Substitutions in a minibinder designed against a Lacticaseibacillus FeS cluster biogenesis domain-containing protein

Target sequence: MELNVSAVAASRLAPMLHADKALILDINDGIGPYSRPSKTSGQAKFNLLILPRTNVPDVYDAHLDSPVGPVLIKSYTSGFFKAETELTVSGDHFAIVPGEPQLDPNVRLKFV

Starting binder sequence: SDYDEIEMLLSFAQIAVDRGSDEMYEEMMRRIREVARRSGLYDKFRNRIERLEREARRARRRARRARAQ

In silico complex, binder last:
Amino acid sequence: MELNVSAVAASRLAPMLHADKALILDINDGIGPYSRPSKTSGQAKFNLLILPRTNVPDVYDAHLDSPVGPVLIKSYTSGFFKAETELTVSGDHFAIVPGEPQLDPNVRLKFV
Amino acid sequence: SDYDEIEMLLSFAQIAVDRGSDEMYEEMMRRIREVARRSGLYDKFRNRIERLEREARRARRRARRARAQ
Repeated sequence: MELNVSAVAASRLAPMLHADKALILDINDGIGPYSRPSKTSGQAKFNLLILPRTNVPDVYDAHLDSPVGPVLIKSYTSGFFKAETELTVSGDHFAIVPGEPQLDPNVRLKFV
Repeated sequence: SDYDEIEMLLSFAQIAVDRGSDEMYEEMMRRIREVARRSGLYDKFRNRIERLEREARRARRRARRARAQ
């Protein structure tokens, strides 16, 4: 199970992903300690979370293979990530393409 | 608020239907029903929930036919 990551996104992420760090691609659905529903857009949203590998909560129980190493996910979200799905950069923010009408296209990066 | 949580969960459930992700859909619907039950908000969201359930059933029928090919 794979996630495409554009060259520009990989070049931004790689310096922040030291051997002791994990990368999570999280949805804001209220499941898990870092997931809070957004009120500002009425849209679903992804966040990228960078944190120590030893601190990864159990809810992130699956991963996608990527050019920047494993990307941790909540396993029930795996079906969102199709062969054409890509993490990229749009302007000064990360983004997931192709978009969805109900999905905020901007992916927020957080260190936790 | 529980109202805002249900709205967000319905958005993710719709995305799951559109992408054919049965596992994501079922998890989102389970969560929606739980929040609606504890908050008393099911009637406010009934039409949206039922519409999405119809869409999900239709999508599953299409997937079953494709797999049987």

All structures and binding effects described here were computed, and none was measured.

The first design introduced E5D/R19Q/M28P into the binder. E5 had grazed target P37, R19 had formed a salt bridge with target E100 and several hydrogen bonds, and M28 had rested against target D29 and Y76. Predicted affinity decreased, and the binder could not be placed reliably. Proline probably disrupted helix 2, although the other substitutions may have contributed.

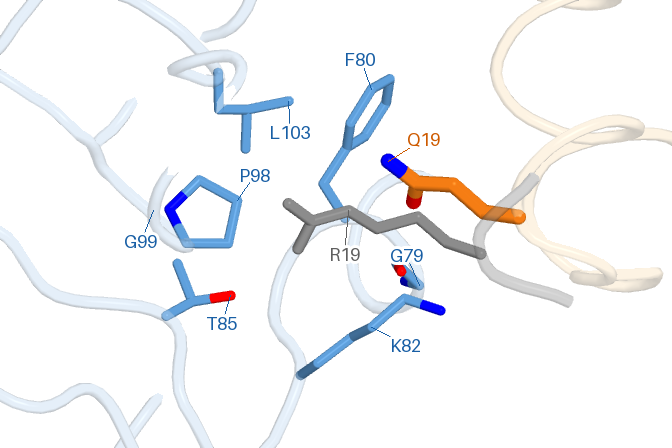
R19Q near target F80, K82, T85 and P98, with the old side chain gray, the new one orange and target residues blue. Dashes in these pictures mark polar contacts in a single prediction; the text goes by what most predictions agree on, which may be fewer bonds.

F12A/I15P/E27K altered F12, which lay against target I27, N28, D29 and A44; I15, which met target F80, E100, Q102 and L103; and E27, which touched target I31 and Y76. This was a poorer predicted binder, with no dependable binding mode. A proline within helix 1 and the lost ring were both plausible causes.

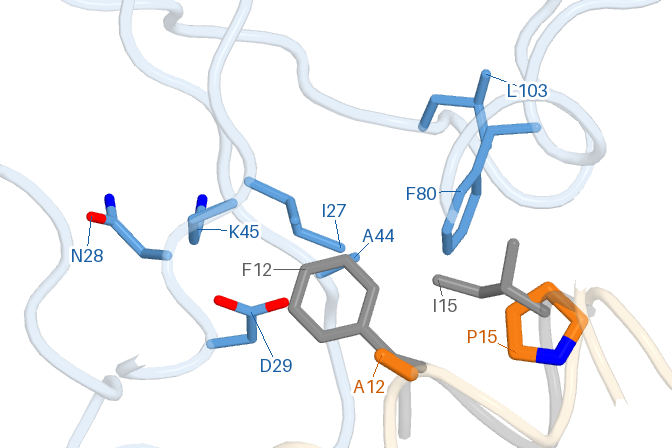
F12A and I15P near target I27, D29, A44 and F80.

E5A/F12V/E27G changed the residue beside target P37, the ring over target I27–D29 and the glutamate against target Y76. Predicted affinity fell, leaving the placement uncertain. Valine offers less surface than phenylalanine, and glycine may have loosened helix 2.

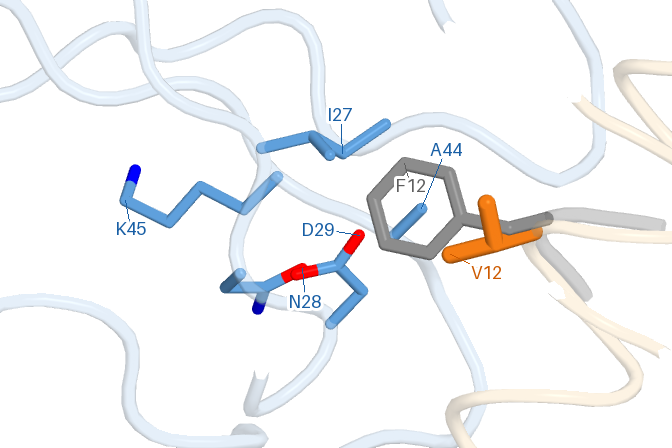
F12V near target I27, N28, D29 and A44.

S11G/S21T/E23Q replaced a serine hydrogen-bonded to target Q102, a loop serine against target G79 and a glutamate against target Y76. The result was a poorer predicted binder. No reliable complex emerged to show which substitution was responsible.

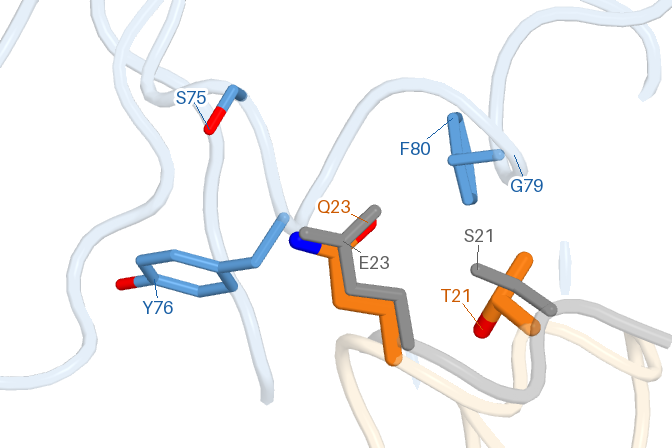
S21T and E23Q near target Y76, G79 and F80.

F12D/E23L/M28L removed the ring over target I27–D29 and changed two neighbors of target Y76. Predicted affinity was about the same, but the binder sat differently: D12 met target Y76, L23 met target D29, and L28 only brushed target Y76. The rearrangement may have compensated for the missing ring.

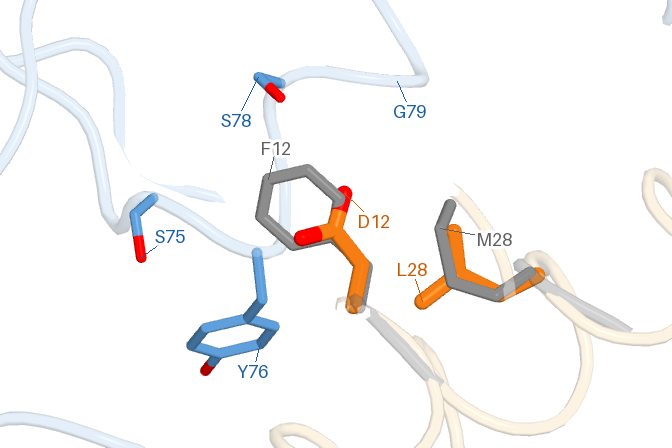
F12D and M28L near target Y76, S78 and G79, with the old binder overlaid on the new pose.

F12K/E23V again replaced the ring beside target D29 and the glutamate on target Y76. A decrease in predicted affinity followed, and no orientation was well supported. A flexible lysine may have fitted the ring's site poorly, though the valine's effect could not be separated.

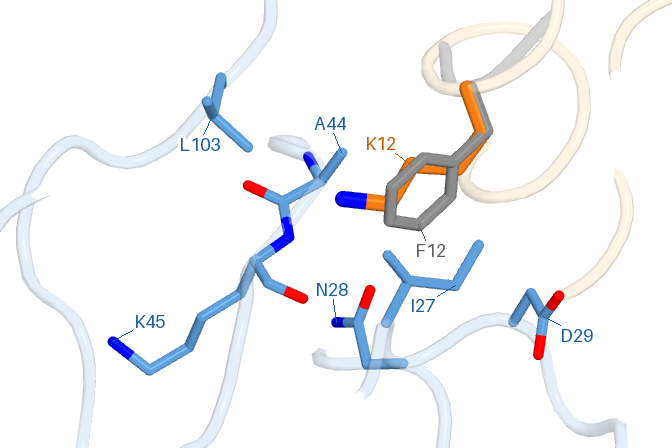
F12K near target I27, D29 and A44, with the variant overlaid on the earlier pose.

R33I changed a helix 2 residue with no persistent target contact. Predicted affinity was essentially unchanged. The isoleucine also stayed clear of the target, which probably explained the indifference.

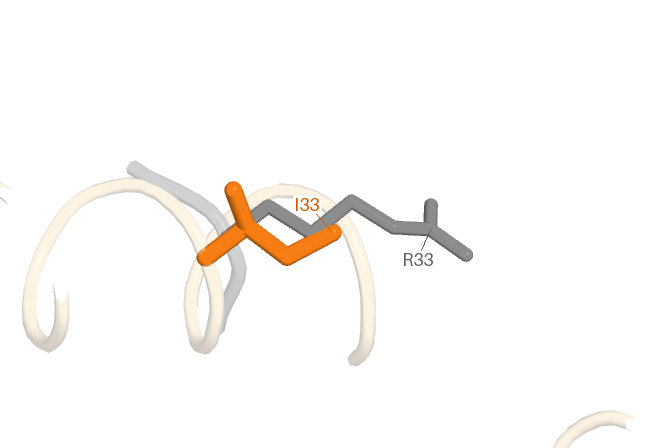
R33I, with no target residue close enough to be drawn.

In L9I/E23D/M28W, the original leucine had touched target D29, the glutamate target Y76, and the methionine both. This was a comparable predicted binder. W28 kept those neighbors, reached target I27 and hydrogen-bonded to target D29, while D23 stayed on target Y76. I9 lost contact, perhaps offsetting the gains. The starting binder remained the parent sequence.

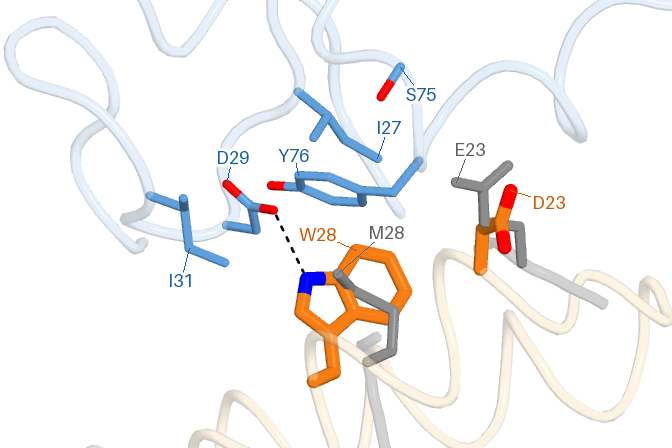
M28W and E23D near target I27, D29 and Y76.

M8S shortened a helix 1 side chain that had rested against target N28 and P37. Predicted affinity increased greatly, and this design became the parent sequence. S8 retained target P37, while binder I15 reached target Q43 and binder M24 reached target I27. Binder D18 also no longer lay close to the like-charged target E100. The small serine probably let the helices settle more favorably against the target.

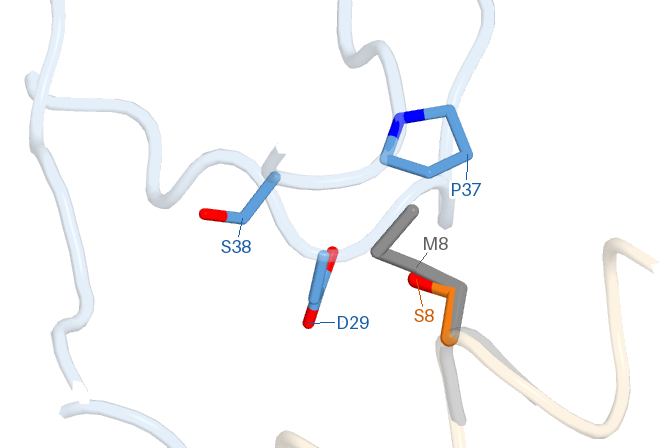
M8S near target D29, P37 and S38, with the old binder overlaid on the new pose.

I15Q/E23K replaced the isoleucine now lying against target G42, Q43, A44 and Q102, and the glutamate that touched target Y76 and hydrogen-bonded to target S78. This was a much poorer predicted binder, without a reliable placement. A polar amide may have suited the isoleucine's site badly, but the charge reversal could also have mattered.

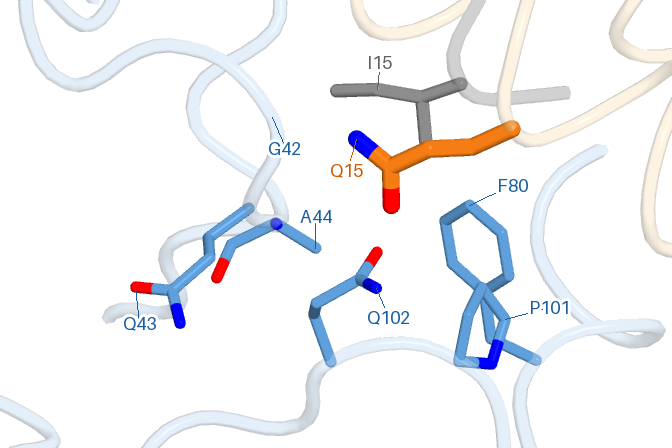
I15Q near target G42, Q43, A44 and Q102.

F12H/M24F exchanged the ring over target I27–D29 and A44, and the methionine against target I27, Y76 and F80. Predicted affinity increased, and both substitutions were kept. H12 hydrogen-bonded to the backbone of target N28 and touched target D29 and T40. F24 retained the methionine's neighbors, added target D29 and T77, and made a backbone-to-backbone hydrogen bond with target Y76. A polar ring plausibly suited the polar loop, and a hydrophobic ring the aromatic patch, although neither was tested alone.

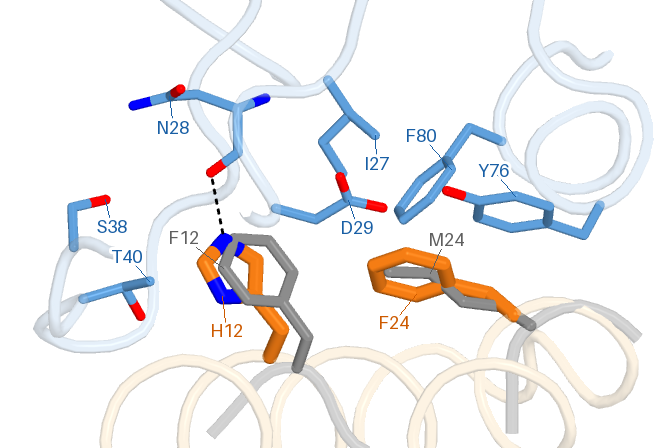
F12H and M24F near target I27, N28, D29, T40, Y76 and F80.

R19A truncated an arginine that by then had lost its salt bridge and simply leaned on target F80. The design was a better predicted binder and became the parent sequence. Binder A19 and D18 both met target Q102, and binder L9 reached target I31. Without its polar partners, the long charged side chain had probably hindered a close fit, whereas alanine is compact and favors helices.

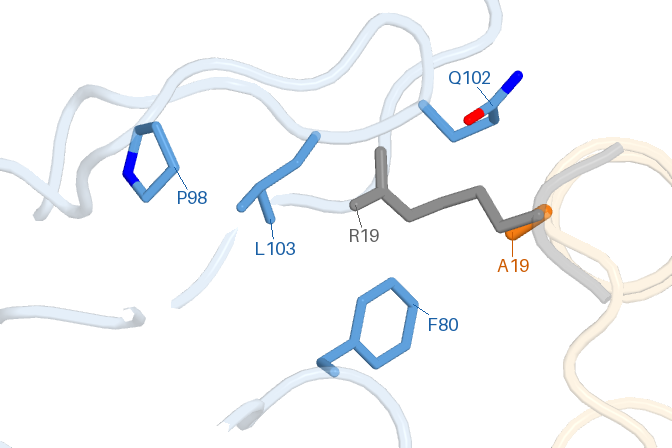
R19A near target F80, P98, Q102 and L103.

L9F/S11G/E23A changed the leucine on target I31, a serine that skimmed target S38–T40 and the glutamate hydrogen-bonded to target S78. Predicted affinity rose, and all three were carried forward. F9 stayed on target I31, G11 brushed target T40, and A23 lay against target Y76. A broader ring or closer approach by the small residues may have helped, but the contacts did not single out a cause. S11G, also present in an earlier, poorer predicted binder, was evidently acceptable in this setting.

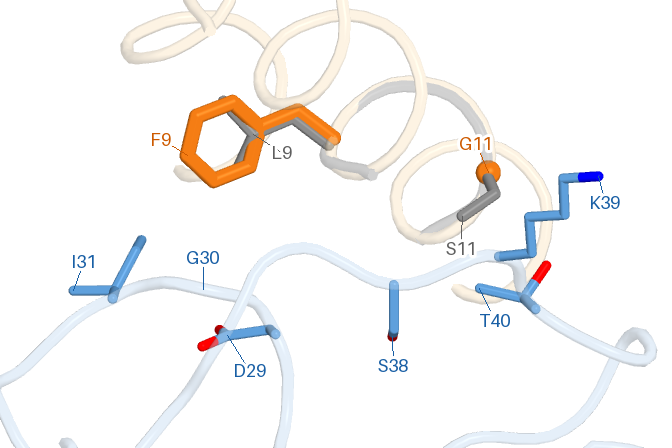
L9F and S11G near target I31, S38, K39 and T40.

D18Y replaced the aspartate against target Q102. Predicted affinity held roughly level, and the parent sequence was retained. Y18 made no lasting contact, while binder F24 traded target I27 for target D29 and T77. The aspartate's contact therefore seemed to contribute little.

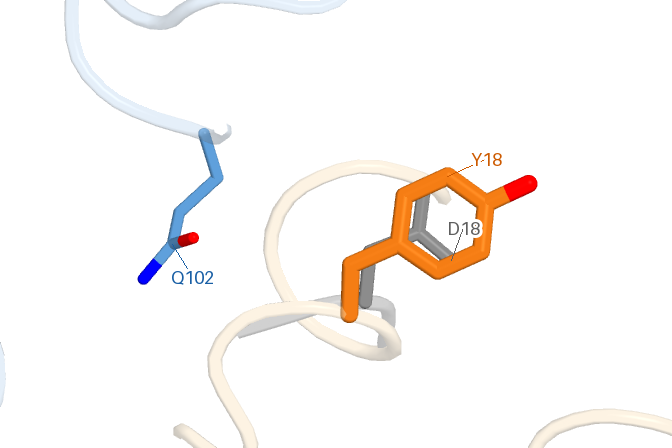
D18Y near target Q102.

I15V trimmed the side chain lying against target T40, G42, Q43 and A44. This was a similar predicted binder and was not adopted. V15 lost target T40 but kept the rest, suggesting that a smaller branched hydrophobic residue sufficed.

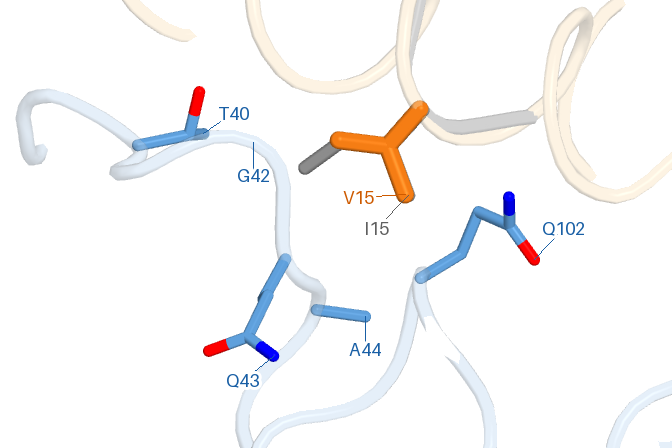
I15V near target T40, G42, Q43 and A44.

E5Y enlarged a residue that only grazed target P37. No clear change in predicted affinity resulted, and the substitution was not kept. Y5 lay against target G30 and P37, but these contacts may have been too peripheral to matter.

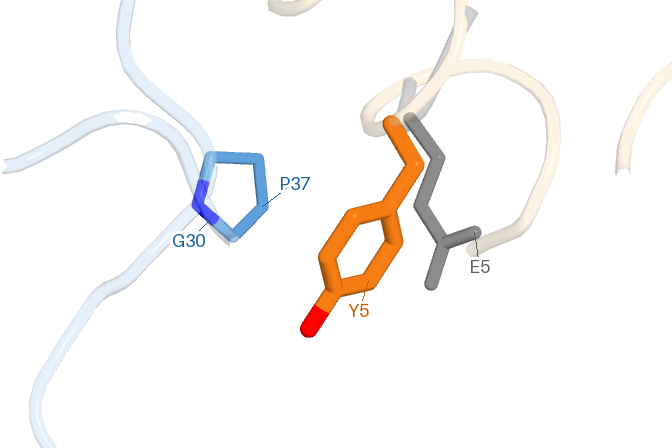
E5Y near target G30 and P37.

The best design carried M8S/L9F/S11G/F12H/R19A/E23A/M24F. It was a far better predicted binder than the starting sequence, with a confidently modelled interface.

Final binder sequence: SDYDEIESFLGHAQIAVDAGSDAFYEEMMRRIREVARRSGLYDKFRNRIERLEREARRARRRARRARAQ

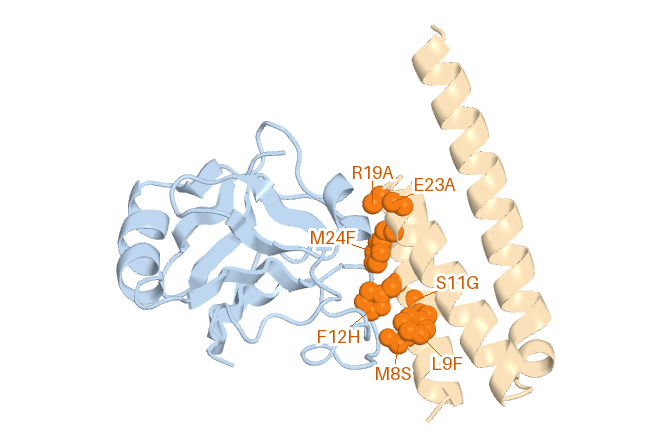
The final complex, with the target pale blue, the binder pale orange and side chains differing from the start as orange spheres.

Overall, the predictions favored small side chains at binder positions 8 and 19, the only places where single substitutions raised predicted affinity. Serine at 8 fitted beside target P37 and hydrogen-bonded to the backbone of target S38, and alanine at 19 sat against target Q102. Between them on helix 1, the predictions favored a hydrophobic residue at 9 for target I31, histidine at 12 for the target N28 backbone, and isoleucine or valine at 15 for target G42–A44. On helix 2, they favored phenylalanine at 24 against target I27, Y76 and F80, with binder A23, E27 and M28 surrounding target Y76. Support for F9, H12, A23 and F24 came only from combined substitutions.

The predictions argued against long side chains at binder positions 8 and 19 and, less directly, against helix prolines, glutamine at 15, replacing E27, and alanine, valine or lysine at 12. Aromatic bulk at binder positions 5 and 18 brought no predicted benefit.